# Mutations in a nanobody directed at Vibrio deoxyribodipyrimidine photo-lyase

The target is deoxyribodipyrimidine photo-lyase from Vibrio, possibly a single domain of it.

Target sequence: MKLVWLRRDLRAVDNAALNEALISGEPVCALFVATPQQWQQHDLAPIQADLIYRRLFALQEELSALNVPLLYREVATFADSVDAVQQVAVASGAKQVLANRDYELNEQKRDALAAERLQQHGIDWHSFDDKCVMAPGSV

Starting nanobody, numbered sequentially along the chain: QVQLQESGGGLVQAGGSLRLSCAASGSIGSGYAMGWYRQAPGKQRELVAVIRFDKINYADSVKGRFTISRDNAKNTVYLQMDSLRPEDTAVYYCNAKRLFNDTLQYWGQGTQVTVSS

Folding the sequences together gives this model.
């Protein structure tokens, strides 16, 4: 079982991590981790949060056509996202977690922590350079 | 945490109208599906209407008579009930269900609607 951790790449088309996960024909699940309190703390406008949830709902339908369930978790802080990913990966029996790279400093630190935590549980971390930068509500 | 408070219930004659309101603490905008349920004496609680973004579903028994709407700026959801029938007599509950989290939902205390013949 492979777990694709979606962040800003909320799309089923031209998604490097998703495409790689689907190659083997093994079961694939996608995961999105929402941090609504942190979005509010960083002055994310209500309309921007709305676009995220609309994209998730549309994405769930798109992924269903690929037989990929969309899993959702909600945590208080950005740092708690790593714990959520680890918990889902362990509970689902995932052997790999795949993600498209984020290049911002805090996201790179988060991803490094995730890779370390997953490896401690025997779960491989794989990251990919994604050619598309997608805003919520696009595709 | 979301807290829900219903208002607008009461006694009305058959054929009359009522407007229920559900005020929420905190944002109920994009992250929640909002709905109205009702429970008549001796019956199970049943869905009346649900709104998610711009998508709306009604129970067959209320289609064409009830209208759900949402005002995100006021953090309020409404149920306009027209052409009321004695069968609509129930306690009406507001519900907020967190999108993509089947276990996270909130209920109001309920408001009584009584339709006399």
């Amino acid at each position: 079982m492979k777990l694709v951790w979606l962040r800003r790449d909320l799309r089923a088309v031209d998604n490097a991590a998703l495409n790689e996960a689907l190659i083997s024909g093994e079961p694939v699940c996608a995961l999105f981790v929402a941090t609504p309190q942190q979005w509010q703390q960083h002055d994310l406008a209500p309309i921007q949060a709305d676009l995220i949830y609309r994209r998730l709902f549309a994405l769930q339908e798109e992924l269903s056509a690929l037989n990929v369930p969309l899993l959702y978790r909600e945590v208080a802080t950005f740092a708690d996202s790593v714990d959520a990913v680890q918990q889902v990966a362990v509970a689902s029996g995932a052997k790999q977690v795949l993600a498209n790279r984020d290049y911002e400093l805090n996201e790179q630190k988060r991803d490094a922590l995730a890779a370390e935590r997953l490896q401690q549980h025997g779960i491989d971390w794989h990251s990919f350079d994604d050619k598309c930068v997608m805003a919520p509500g696009s595709v | 945490q979301v807290q829900l408070q219903e208002s607008g219930g009461g006694l009305v004659q058959a054929g009359g109208s009522l407007r229920l309101s559900c005020a929420a603490s905190g944002s109920i905008g994009s992250g929640y599906a909002m709905g109205w349920y009702r429970q008549a004496p001796g019956k199970q609680r049943e869905l009346v209407a649900v709104i998610r973004f711009d998508k709306i579903n009604y129970a067959d028994s209320v289609k064409g008579r009830f209208t759900i709407s949402r005002d995100n700026a006021k953090n309020t959801v409404y149920l306009q009930m027209d052409s009321l029938r004695p069968e609509d007599t129930a306690v009406y509950y507001c519900n907020a269900k967190r999108l993509f989290n089947d276990t996270l939902q909130y209920w109001g205390q309920g408001t009584q609607v009584t339709v006399s013949s």

All structures and binding effects are computed rather than measured, and they may be mistaken.

## Gly31→Leu

Due to Gly31→Leu, the predicted interaction is undermined. In the parent (the best design so far), this CDR1 glycine only grazes target Tyr53. The mutant cannot be placed reliably, perhaps because leucine crowds the site or restricts the loop's backbone.

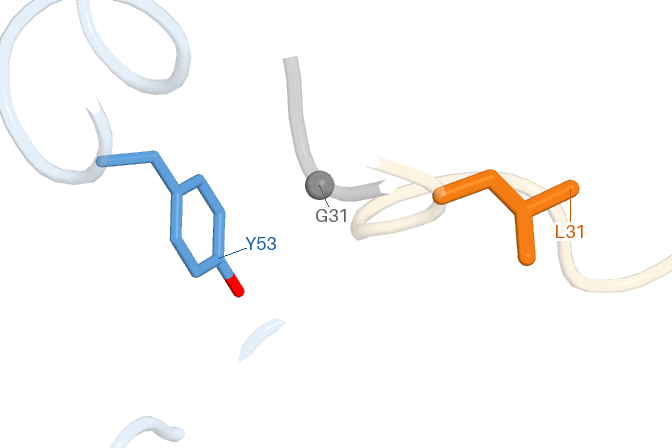
Gly31→Leu is overlaid on the parent's pose near target Tyr53, with the old residue gray, the new one orange and target residues blue. Throughout, dashed lines are the polar contacts of just the one model drawn; a bond that most other predictions lack is treated as absent in the text.

## Asp54→Gly

With Asp54→Gly, predicted affinity falls below the parent's. The CDR2 aspartate forms a salt bridge with Arg54 on a target helix. Glycine removes the negative charge, which may explain why no dependable pose emerges.

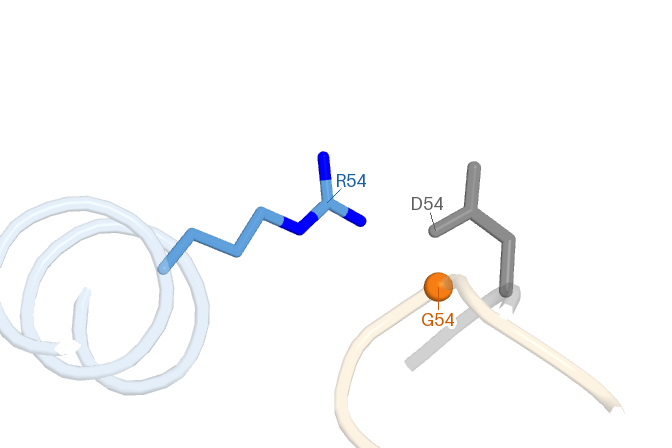
Asp54→Gly is shown beside target Arg54.

## Phe53→His

The Phe53→His variant is thought to be less able to bind the target. The parent's CDR2 phenylalanine lies against target Tyr53, Arg54 and Phe57. Histidine keeps a ring but is smaller and more polar, probably a poor match for this largely aromatic patch, and its pose is uncertain.

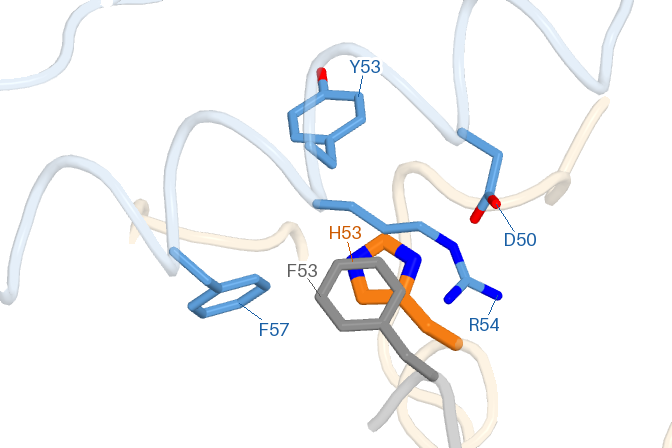
Phe53→His is shown with target Asp50, Tyr53, Arg54 and Phe57.

## Asp54→Tyr

Asp54→Tyr likely means worse binding. Tyrosine is bulky and neutral, so it cannot reproduce the salt bridge to target Arg54, and the complex is poorly defined. As with glycine, the missing charge is a plausible cause.

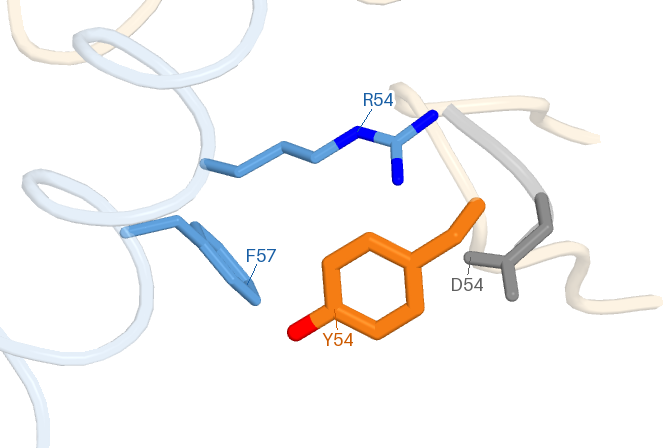
Asp54→Tyr is shown near target Arg54 and Phe57.

## Arg52→Ile

If Arg52→Ile is made in CDR2, binding is likely to be comparable. Arginine rests against target Phe57, whereas isoleucine makes no lasting contact. Binder Ser30 meanwhile gains a hydrogen bond to the backbone of target Pro46, which may offset the loss. The parent is kept.

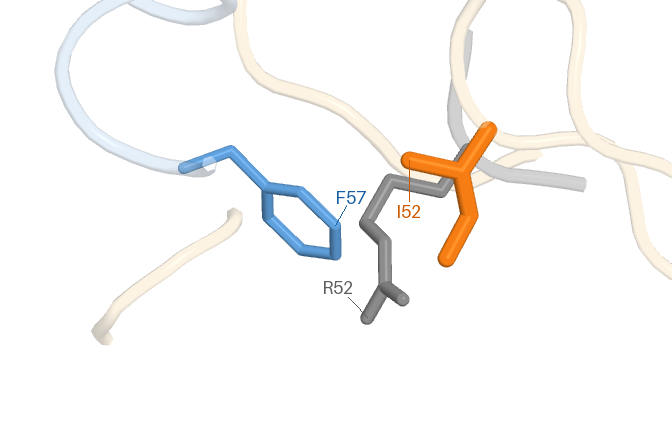
Arg52→Ile is shown beside target Phe57.

## Arg52→Pro

Relative to the parent, Arg52→Pro seems to disfavor complex formation in the prediction. No reliable pose is found. Isoleucine gives up the contact with target Phe57 without penalty, so a likelier cause is that proline, which is rigid and lacks a backbone NH, distorts CDR2.

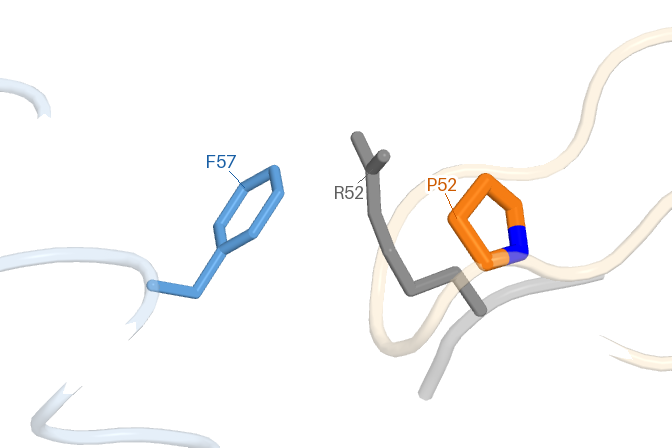
Arg52→Pro is shown beside target Phe57.

## Ser30→Thr

Ser30→Thr leaves the predicted interaction about as it was. The CDR1 serine touches target Asp50 and Tyr53 and hydrogen-bonds to the Asp50 backbone. Threonine retains a hydroxyl and might do the same, but its pose is too uncertain to tell. The mutation is not carried forward.

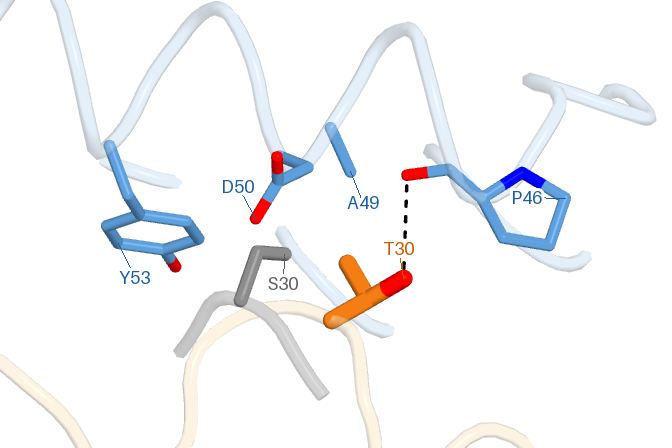
Ser30→Thr is shown with target Pro46, Ala49, Asp50 and Tyr53.

## Arg52→Asn

For Arg52→Asn, computed affinity is diminished versus the parent. The design has no trustworthy pose, and the contacts do not explain why it differs from the isoleucine variant. Arginine and isoleucine both suit extended backbones better than asparagine or proline, which could matter here.

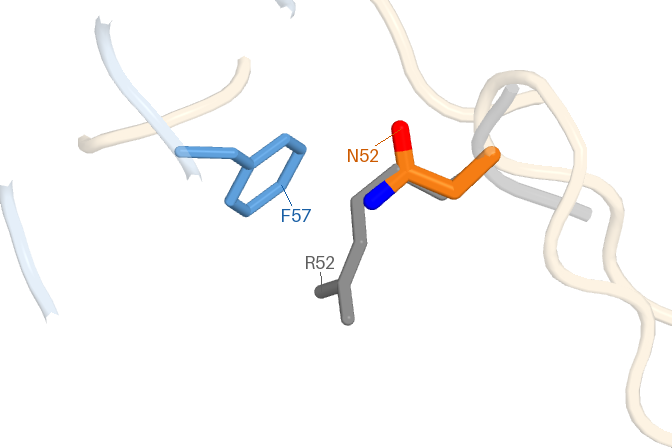
Arg52→Asn is shown beside target Phe57.

## Gly31→Val

Gly31→Val is expected to leave the nanobody less able to bind. Valine is smaller than leucine, yet it too yields no settled pose. The two results suggest that this position, next to target Tyr53, needs glycine's small size or backbone freedom.

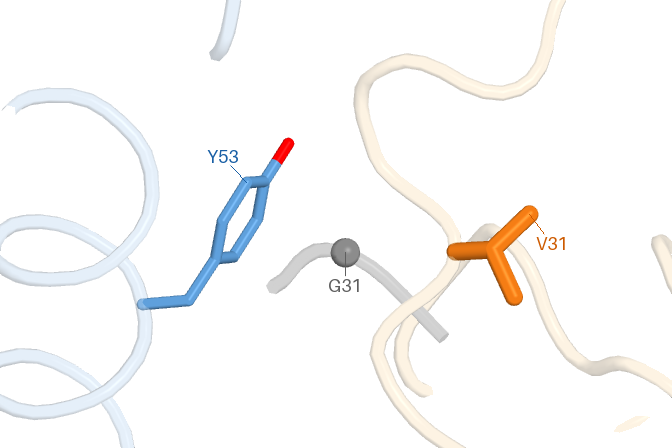
Gly31→Val is overlaid on the parent's pose near target Tyr53.

## Arg98→Gly

The likely result of Arg98→Gly is worse binding. The CDR3 arginine hydrogen-bonds to target Tyr53 and forms a salt bridge with Glu74 on a target strand. Glycine offers no side-chain contact and may loosen the loop, and the mutant's placement is unresolved.

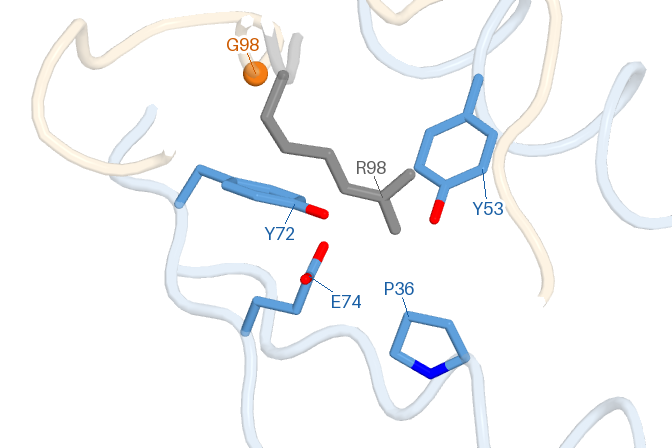
Arg98→Gly is shown with target Pro36, Tyr53, Tyr72 and Glu74.

## Asp54→Gln

With Asp54→Gln, binding is likely to be poorer. Glutamine could hydrogen-bond to target Arg54 but cannot pair with its charge, and the pose is again unreliable. Small, aromatic and polar neutral replacements all fare worse than aspartate, pointing to a need for the carboxylate.

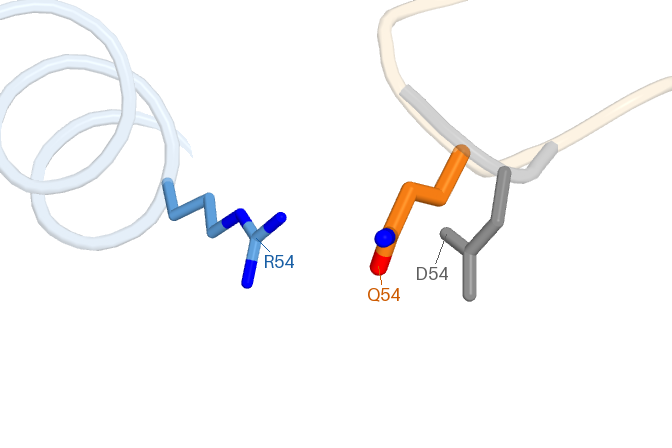
Asp54→Gln is shown beside target Arg54.

## Phe100→Gln

Compared with the parent, Phe100→Gln is predicted to disfavor complex formation. The CDR3 phenylalanine sits among target Leu56, Phe57, Gln60 and Tyr72, between a helix and a strand. A polar amide probably suits this mostly hydrophobic site poorly, and no clear pose results.

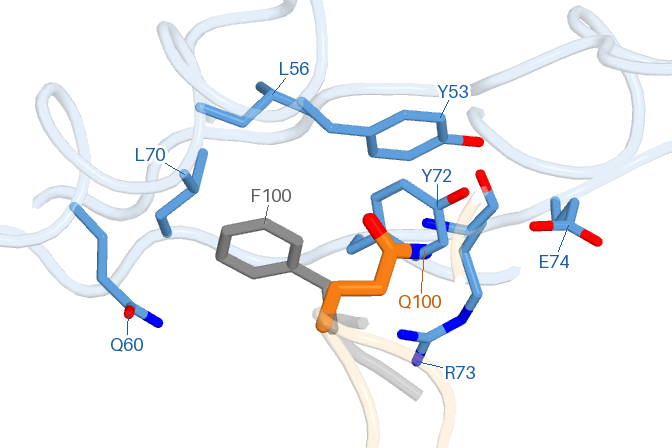
Phe100→Gln is overlaid on the parent's pose near target Tyr53, Leu56, Gln60 and Tyr72.

## Ile28→Tyr

Due to Ile28→Tyr, the predicted interaction is greatly reinforced. The CDR1 isoleucine has no persistent contact with the target. Tyrosine nestles against target Pro36, Trp39, Gln40, Leu44, Pro46 and Ala49, and hydrogen-bonds to the backbones of Gln40 and Leu44.

Its ring appears to fill a largely nonpolar pocket, while its hydroxyl can satisfy the backbone groups there. The pose shifts and binder Arg98 loses its hydrogen bond to target Tyr53, evidently an affordable cost. This design becomes the parent.

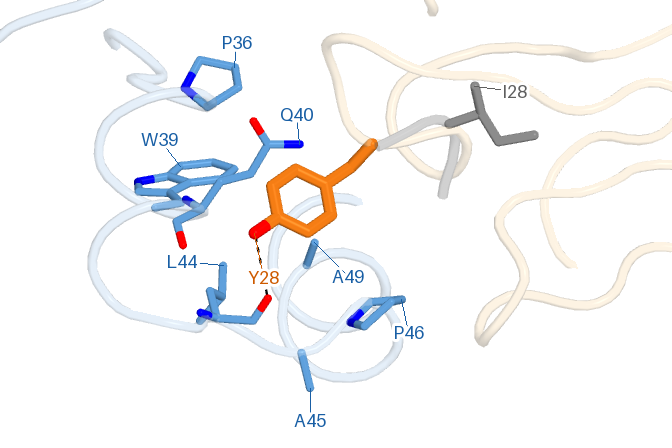
Ile28→Tyr is shown with the old binder overlaid on the new pose, among target Pro36, Trp39, Gln40, Leu44, Pro46 and Ala49.

## Arg98→His

With Arg98→His, predicted affinity improves over the Tyr28 parent. In that parent, arginine touches target Tyr72 and forms a salt bridge with Glu74. Histidine gives up the salt bridge but stays against Tyr72 and hydrogen-bonds to it. Binder Asn101 gains a hydrogen bond to the Tyr72 backbone, while binder Ser30 loses its bond to target Asp50.

The compact polar ring may seat CDR3 better against the strand. Taken with the earlier glycine result, this suggests that a contacting side chain matters more here than a positive charge. His98 is carried forward.

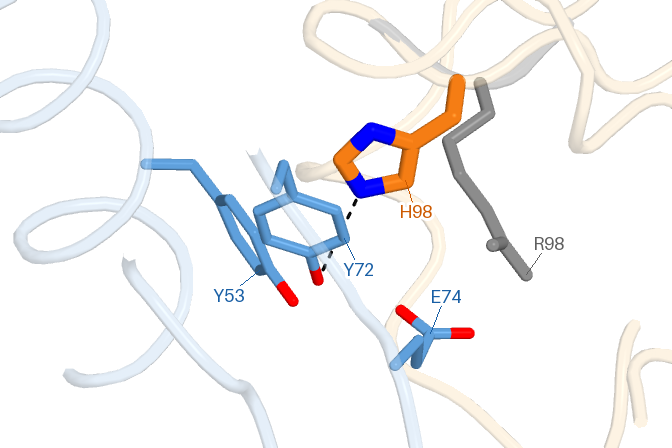
Arg98→His is shown with target Tyr53, Tyr72 and Glu74.

## Phe100→Leu

The Phe100→Leu variant is thought to be about as able to bind as its parent. Leucine preserves the contacts with target Leu56, Phe57, Gln60 and Tyr72, losing only the one phenylalanine now makes with Tyr53. Alongside the glutamine result, this implies that the site needs hydrophobic bulk but not necessarily a ring. Phe100 stays.

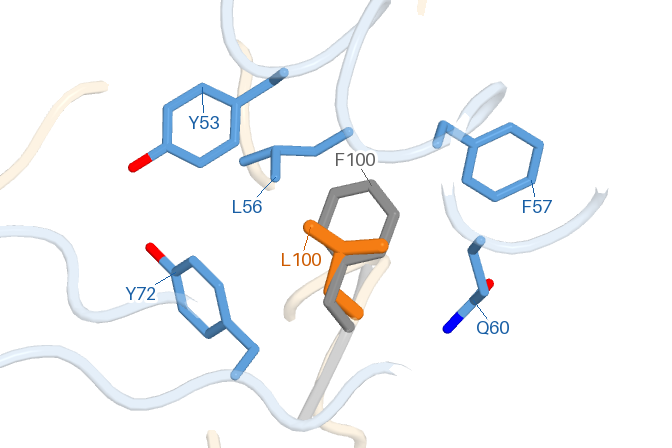
Phe100→Leu is shown with target Tyr53, Leu56, Phe57, Gln60 and Tyr72.

## Asn101→Arg

Asn101→Arg likely gives better binding. The CDR3 asparagine touches target Tyr72 and hydrogen-bonds to its backbone. Arginine trades that bond for a salt bridge with target Glu74 while lying along both residues, plausibly supplying the charge pairing given up at binder position 98.

Elsewhere, binder Arg52 regains contact with target Phe57, binder His98 loses its hydrogen bond to target Tyr72, and binder Phe100 no longer touches target Gln60. The mutation is kept.

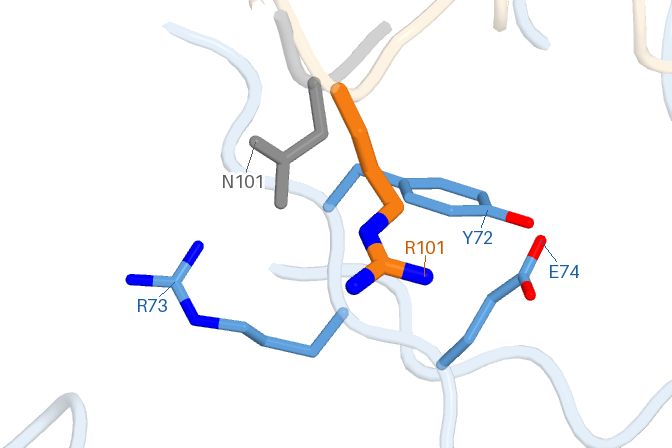
Asn101→Arg is shown with target Tyr72, Arg73 and Glu74.

## The design combining Ile28→Tyr, Arg98→His and Asn101→Arg

The best design overall carries these three mutations and is predicted to bind far better than the starting nanobody. Its interface is modelled with confidence, and binder His98 now hydrogen-bonds to target Glu74.

Final sequence: QVQLQESGGGLVQAGGSLRLSCAASGSYGSGYAMGWYRQAPGKQRELVAVIRFDKINYADSVKGRFTISRDNAKNTVYLQMDSLRPEDTAVYYCNAKHLFRDTLQYWGQGTQVTVSS

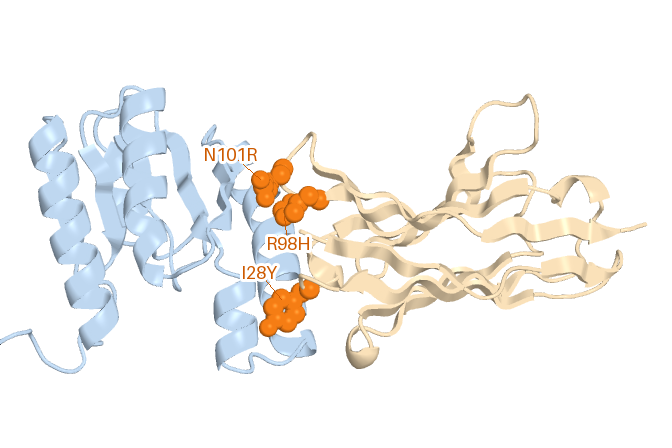
The final complex is shown with the target pale blue, the binder pale orange and the mutated side chains as orange spheres.

## What the predictions favor

The largest predicted gain comes from tyrosine at binder position 28, which fills the target pocket around Trp39 and Pro46 and bonds to its backbone. On the helix bearing target Tyr53, Arg54 and Phe57, the predictions favor phenylalanine at binder position 53 and a negatively charged aspartate at 54. Binder position 100 needs a sizeable hydrophobic side chain, phenylalanine or leucine, against target Leu56, Phe57 and Tyr72. Along the strand bearing target Tyr72 and Glu74, they favor histidine at binder position 98 and a positively charged arginine at 101.

In the binder, isoleucine at 52 and, less certainly, threonine at 30 appear tolerated. The changes to avoid, all tested on the starting design, are leucine or valine at 31, proline or asparagine at 52, histidine at 53, neutral residues at 54, glycine at 98 and glutamine at 100.